# A minibinder for a YlbF family regulator

The target was a YlbF family regulator from Bacillota, possibly a single domain of it.

Target sequence: MSNIDYYVNRVIEEIKSESVYRQYTTSLEKLNANPEIKRQVDELRRLNYQAQIKNDDADSYDTIDDIDDKIDELSCIPEVNQFLEAEAALCRLLQDISVRVHEAIHLDVPDLN

Starting binder sequence: SREVRALRAAKLILDGDADEAIEIIRADPGLKPEVVREAKRFYQLGSLLYARKFRKFLRAYRRSQ

The predicted pose of the binder on its target:
């Protein structure tokens, strides 16, 4: 195991020790225990993914507003709200790590345009 | 580097700081495709709330044009 591998494993252990990680796994378990609500959340996540593929043009704008309204409706359900908040917080943690690494370790990138 | 600036702008978008991200793109308009790509990488994990923040940025950016 390299020194880098060792410290990466330690970071992973620390991420799993964070309350945001337990909130994510716990809320996901609660959400999965309600299959119909989970189905609706997953359908909305699927629609959201499809809109992301297309969403640099105006044609998807009205569909995007419908997704946001449905998020608000589903988030009135406590286990949905808990899951969505924990998911966003965990994504933020992972993104913060990625940004910090890339800010500290610069890669030279050619002009591709 | 452009990648670092793109990642920073993407982070601002997903934190809800759309105006700051717009200022970064205004200073370097060619950066926008990379900012969008980096922001999409993280919310492709399925976060509906991150996707909402990205959509709010897109609306704010369009209004600023």
């Amino acid at each position: 195991m390299s020194n880098i591998d060792y410290y990466v494993n330690r970071v992973i252990e620390e991420i799993k020790s964070e309350s945001v990680y337990r909130q994510y796994t716990t809320s996901l378990e609660k959400l999965n225990a309600n299959p119909e609500i989970k189905r609706q959340v997953d359908e909305l996540r699927r629609l959201n993914y499809q809109a992301q593929i297309k969403n640099d043009d105006a044609d998807s704008y009205d569909t995007i507003d419908d997704i946001d309204d449905k998020i608000d409706e589903l988030s009135c359900i406590p286990e949905v709200n808990q899951f969505l908040e924990a998911e966003a917080a965990l994504c933020r943690l992972l993104q913060d790590i990625s940004v910090r690494v890339h800010e500290a370790i610069h890669l030279d990138v050619p002009d591709l345009n | 580097s452009r990648e670092v600036r793109a990642l920073r702008a993407a982070k601002l978008i997903l934190d809800g700081d759309a105006d700051e991200a717009i200022e970064i793109i205004r200073a370097d308009p060619g950066l926008k495709p990379e900012v969008v790509r980096e922001a999409k990488r993280f919310y492709q994990l399925g976060s509906l709330l991150y996707a909402r923040k990205f959509r709010k940025f897109l609306r704010a950016y369009r209004r600023s044009q």

All structures here were computed, and each outcome describes how binding was predicted to change, with nothing measured.

## Helix 4 and its neighbors

Round 1 made the replacements R8M, G46A, L49Q and A51W in the starting binder. Predicted affinity was lower. Binder Arg8 had formed a salt bridge with target Glu103, and binder Leu49 had rested against target Leu84, Glu85 and Ala88. Losing that charge pair or nonpolar contact may have mattered, but the variant could not be placed reliably, and no single replacement could be blamed.

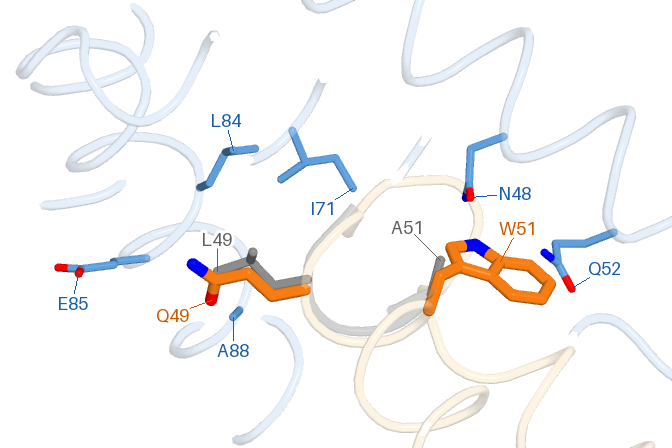
L49Q and A51W near target Asn48, Gln52, Leu84 and Ala88, with old side chains gray, new ones orange and target residues blue. Dashes in these pictures mark polar contacts in a single prediction; the text follows the consensus of the predictions, so the two can differ.

Round 2 tried D15E, L45V, L48F and R52M, which the calculation disfavored. In the incumbent, still the starting design, Leu48 lay among target Leu44, Arg45, Asn48, Ile71 and Leu84, while binder Arg52 paired with target Asp68 and Asp72. Methionine cannot form such salt bridges, a plausible cost, although the new binding mode was too uncertain to examine.

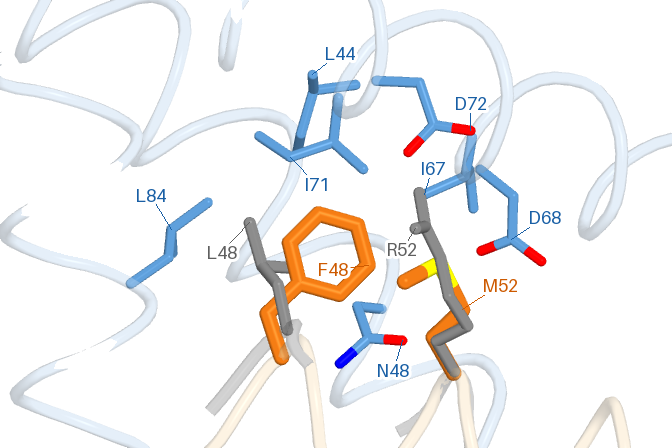
L48F and R52M beside target Leu44, Asp68, Ile71, Asp72 and Leu84.

The replacements of round 3, L14I, A51Y, F54D and L58S, were expected to reduce affinity. Binder Leu14 and Ala51 had only grazed the target, and Phe54 and Leu58 had no lasting contact, so lost contacts explained little. Two newly polar side chains might have unsettled helix 4, but there was no dependable model of the complex.

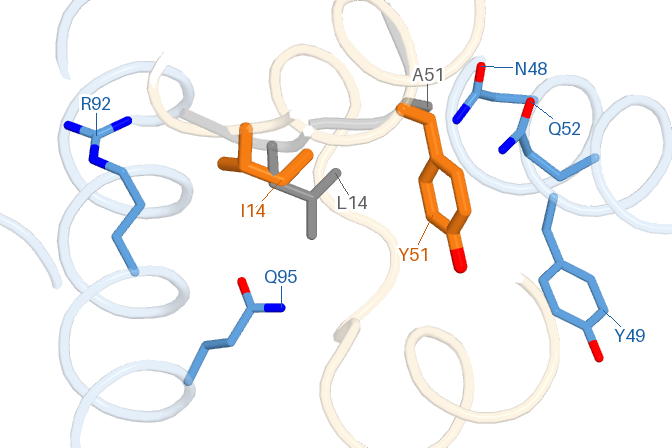
A51Y and L14I with target Asn48, Tyr49, Gln52, Arg92 and Gln95.

In round 4, R52K alone was predicted to be roughly neutral. The lysine kept the salt bridge to target Asp72 and the contact with Ile71, but lost the salt bridge and backbone hydrogen bond to Asp68. A long cationic side chain of either kind apparently suited this acidic patch. The incumbent was retained.

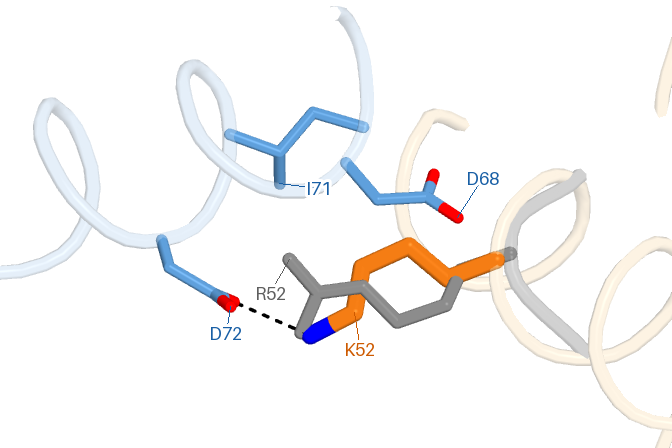
R52K facing target Asp68, Ile71 and Asp72.

## The surfaces around target Gln95 and Asp56

Round 5 combined L7M, L14Q and F42W. Predicted affinity was higher, and this design became the incumbent. On binder helix 1, Leu7 had touched target His102, whereas Met7 also reached Ser98 and Val99; Gln14 settled against target Arg92. On helix 3, the larger ring of Trp42 extended the contact with target Gln95 to Leu94 and Ser98. Broader coverage of this target helix probably outweighed the loss of the salt bridge from binder Asp15 to target Arg92, though the three contributions could not be separated.

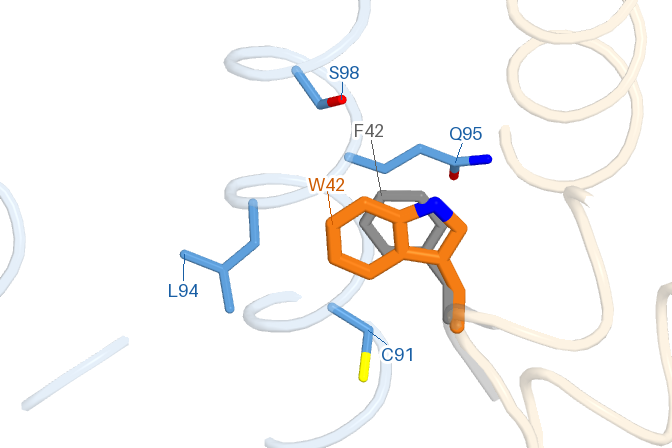
F42W alongside target Cys91, Leu94, Gln95 and Ser98.

Round 6 introduced F54Y, which was predicted to be beneficial and was carried forward. Neither ring touched the target consistently, so direct contacts did not account for the gain. Elsewhere, binder Leu49 and Tyr50 gained contact with target Ala88, and Tyr50 hydrogen-bonded to the backbone of target Cys91, perhaps because helix 4 sat a little differently.

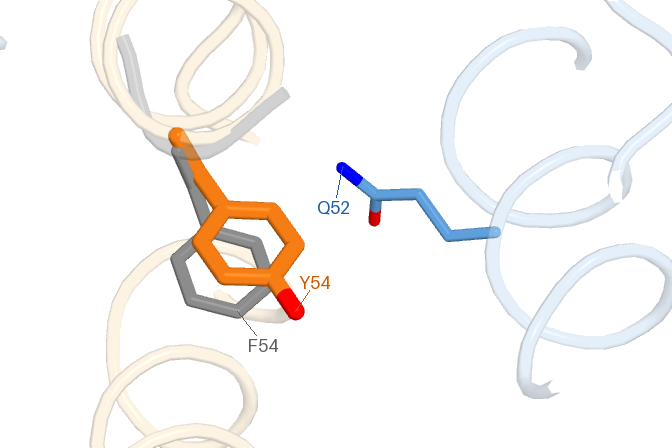
F54Y near target Gln52.

With K40Q in round 7, predicted affinity was lower. Binder Lys40 had formed a salt bridge with target Asp56, while the neutral glutamine only brushed Gln52 and Asp56. In this setting, the charge pair seemed to have been given up with little in return.

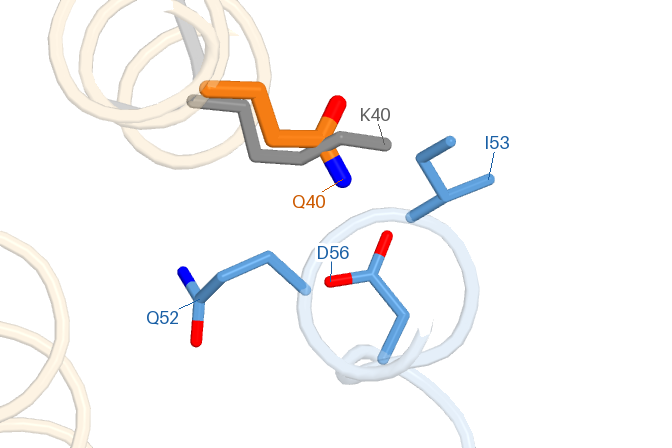
K40Q with target Gln52, Ile53 and Asp56.

## Side chains along helices 3 and 4

Round 8 tested L48F by itself, and the calculation strongly disfavored it. The phenylalanine kept contact with target Asn48 and Ile71 and reached Ile67, but left Leu44, Arg45 and Leu84. Binder Arg52 also lost its contact with target Ile71. The rigid ring probably fitted this largely nonpolar site less well than branched leucine, suggesting that shape mattered along with hydrophobicity.

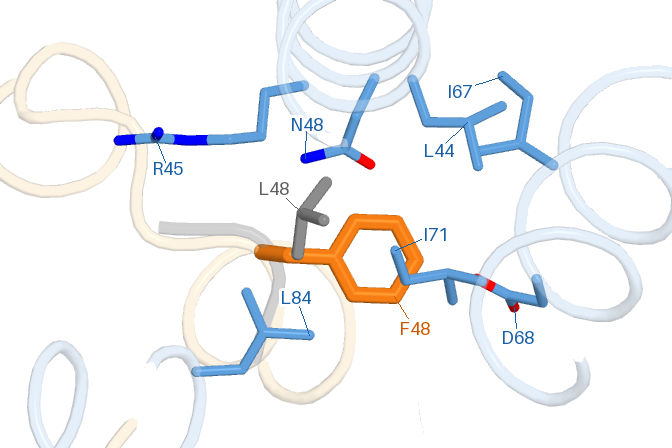
L48F among target Leu44, Arg45, Asn48, Ile67, Ile71 and Leu84.

The replacement in round 9, F57Y, was expected to reduce affinity greatly. Neither side chain had a persistent target contact, and the contacts offered no explanation. The same added hydroxyl had been favored at binder position 54, so its effect evidently depended on the surroundings.

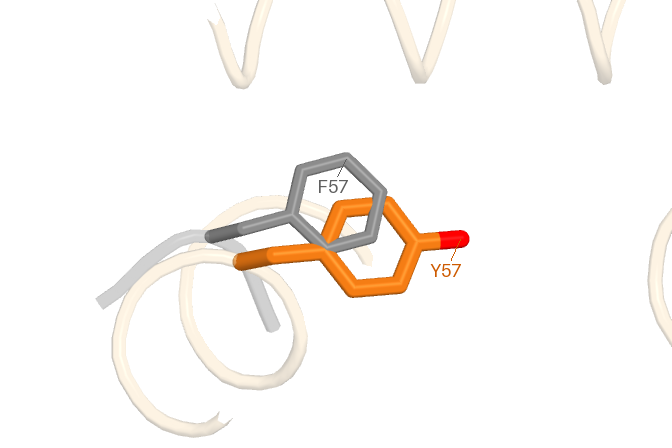
F57Y, with no target residue near enough to be drawn.

Round 10 brought together K11A, K40Q, Q44K and A51I. The set was expected to enhance affinity and became the incumbent. Binder Ala51 had scarcely reached the target, but Ile51 lay against target Asn48, Tyr49 and Gln52. Binder Lys44 preserved the contact with target Tyr49. Binder Ala11 kept target Gln95 while relinquishing Asp96 and Val99, and the salt bridge from binder Asp15 to target Arg92 returned.

Binder Gln40 now touched target Ile53 and hydrogen-bonded to Asp56. Since K40Q had been disfavored alone, either its new neighbors made it useful or the other replacements outweighed its cost. The added nonpolar surface of Ile51 was a plausible contributor, but was never tested separately.

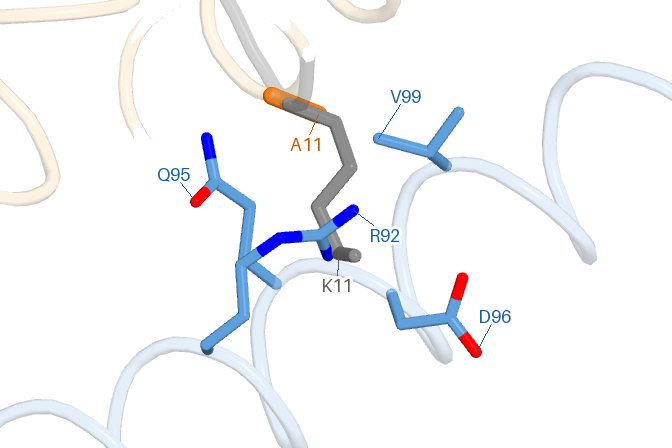
K11A opposite target Arg92, Gln95, Asp96 and Val99.

Round 11 made L45Y, L48M and R62L, a combination predicted to be deleterious. Binder Met48 preserved most of leucine's contacts, Tyr45 remained marginal, and Leu62 still touched target Tyr61. The clearer losses lay elsewhere: binder Arg52 left target Ile71, and binder Tyr54 lost the contacts with target Gln52 and Asp56 that it had acquired in the incumbent. A shift of helix 4 may have been responsible.

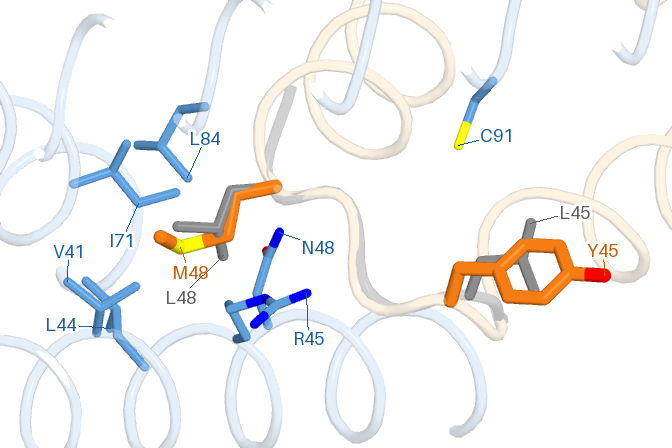
L48M and L45Y with target Leu44, Arg45, Ile71, Leu84 and Cys91.

In round 12, Y43A gave a much lower predicted affinity. Binder Tyr43 had spread its ring across target Tyr49, Gln52 and Ile53 and formed a hydrogen bond with Asp56. Alanine offered only a backbone hydrogen bond to target Asn48, and binder Lys32, Val36 and Gln40 lost contacts too. The tyrosine therefore appeared to anchor this stretch of helix 3.

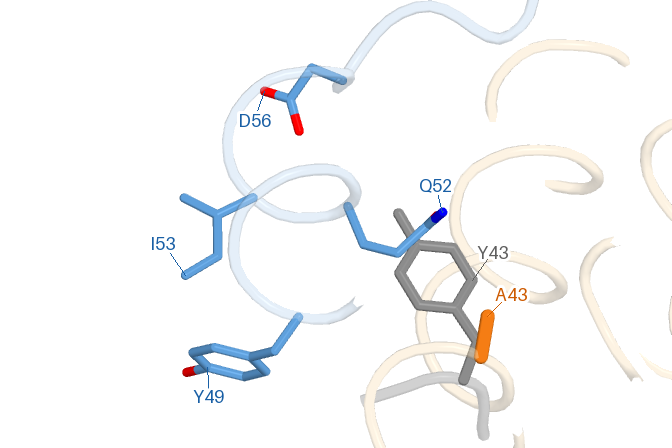
Y43A beside target Tyr49, Gln52, Ile53 and Asp56.

Round 13 applied K32E, Y43S, K44Y and L48D. The calculation heavily disfavored them and yielded no trustworthy arrangement of the complex. Binder Lys32 had paired with target Asp59, which glutamate would tend to repel. Serine removed the ring at binder position 43, and aspartate put a charge where Leu48 had met nonpolar side chains. Any of these could have contributed.

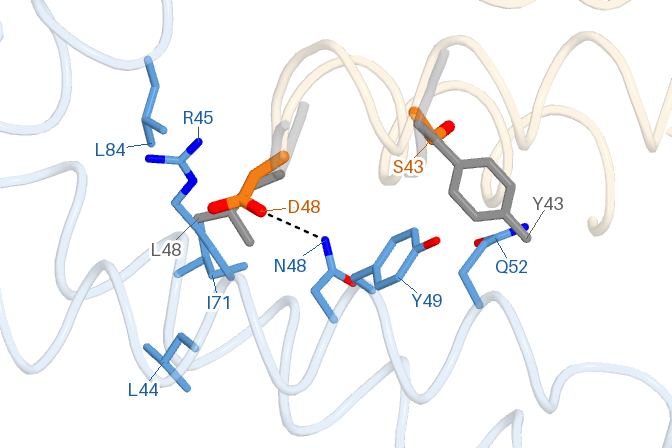
L48D and Y43S near target Leu44, Tyr49, Gln52, Ile71 and Leu84.

## Across the interface

For M7F, K32N and K44R in round 14, predicted affinity was far lower. Binder Met7 had lain along target Ser98, Val99 and His102, where a stiffer ring might fit poorly. Asparagine at binder position 32 could not preserve the salt bridge to target Asp59, whereas K44R conserved charge. With the binder's placement unresolved, these explanations remained tentative.

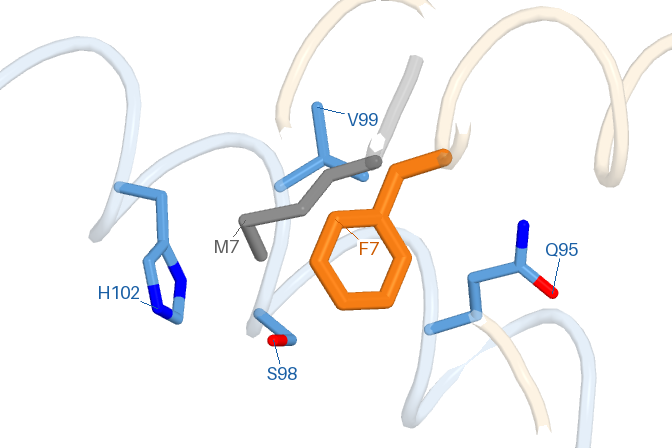
M7F next to target Gln95, Ser98, Val99 and His102.

Round 15 comprised W42H, G46S, L49V and L58W, together predicted to be strongly deleterious. Binder His42 touched target Gln95 but no longer Leu94 or Ser98, and the shorter Val49 lost target Glu85. Binder Ser46 stayed peripheral, while Trp58 met target Ala58. Binder Lys32 also lost its bonds to target Asp59 and Tyr61. Reduced coverage by the smaller side chains was one likely factor.

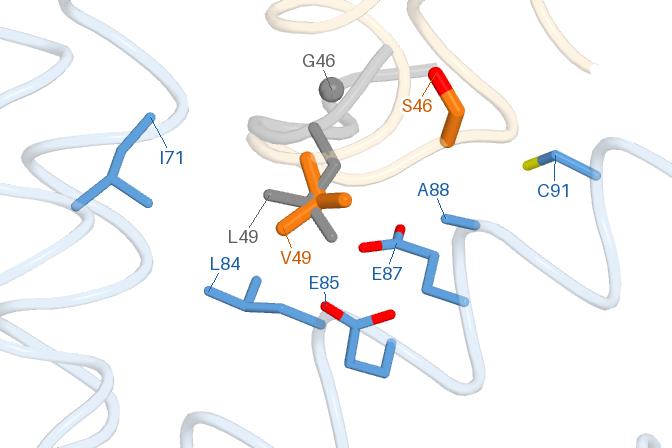
L49V and G46S with target Leu84, Glu85, Glu87 and Ala88.

In round 16, E3L, W42H, I51N and Y54D were expected to reduce affinity sharply, and the modelled complex was unreliable. Binder Glu3 had been marginal, but Trp42, Ile51 and Tyr54 had all supplied contact surface. Aspartate at binder position 54 would also face target Asp56, formerly the tyrosine's hydrogen-bond partner, so repulsion may have compounded the loss of packing.

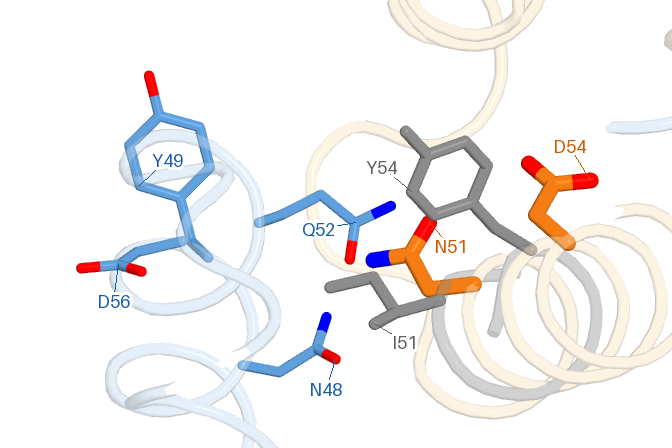
I51N and Y54D opposite target Asn48, Tyr49, Gln52 and Asp56.

Round 17 tested R55Y, and predicted affinity fell steeply. Binder Arg55 had hydrogen-bonded to target Asn48, lain against Gln52 and Ile64, and formed a salt bridge with Asp68. Tyrosine lacks both the charge and the flexible reach, which probably explained the result, although no credible binding mode emerged to confirm it.

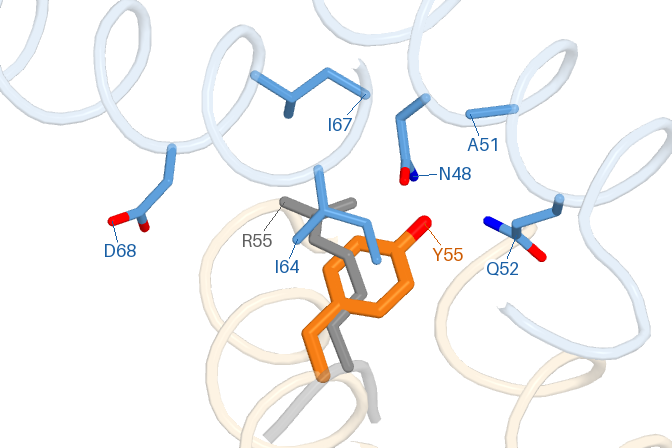
R55Y amid target Asn48, Gln52, Ile64 and Asp68.

## What the target favors

The best design was the incumbent from round 10, carrying L7M, K11A, L14Q, K40Q, F42W, Q44K, A51I and F54Y. Its interface was modelled with confidence, and its predicted affinity was far higher than that of the starting binder.

Final binder sequence: SREVRAMRAAALIQDGDADEAIEIIRADPGLKPEVVREAQRWYKLGSLLYIRKYRKFLRAYRRSQ

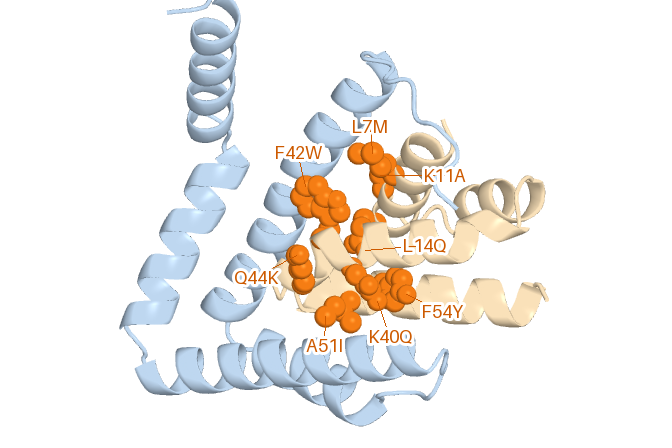
The final complex, with the target pale blue, the binder pale orange and the side chains that differ from the start as orange spheres.

Single replacements gave the firmest guidance. The predictions favored binder Leu48 in the site lined by target Leu44, Ile71 and Leu84, Tyr43 across target Tyr49, Gln52 and Ile53, and Arg55 near target Asp68. Binder position 52 accepted arginine or lysine beside target Asp72. Tyrosine was preferred at binder position 54 and phenylalanine at 57, for reasons the contacts left unclear.

Grouped replacements lent weaker support to binder Met7 and Trp42 along the target helix from Leu94 to His102, Ile51 against target Tyr49, Leu49 against target Leu84, and Lys32 beside target Asp59. The predictions argued against phenylalanine at binder position 48, truncating Tyr43, and exchanging Arg55 for tyrosine. More tentatively, they discouraged acidic side chains facing the target's nonpolar site or its Asp56 and Asp59.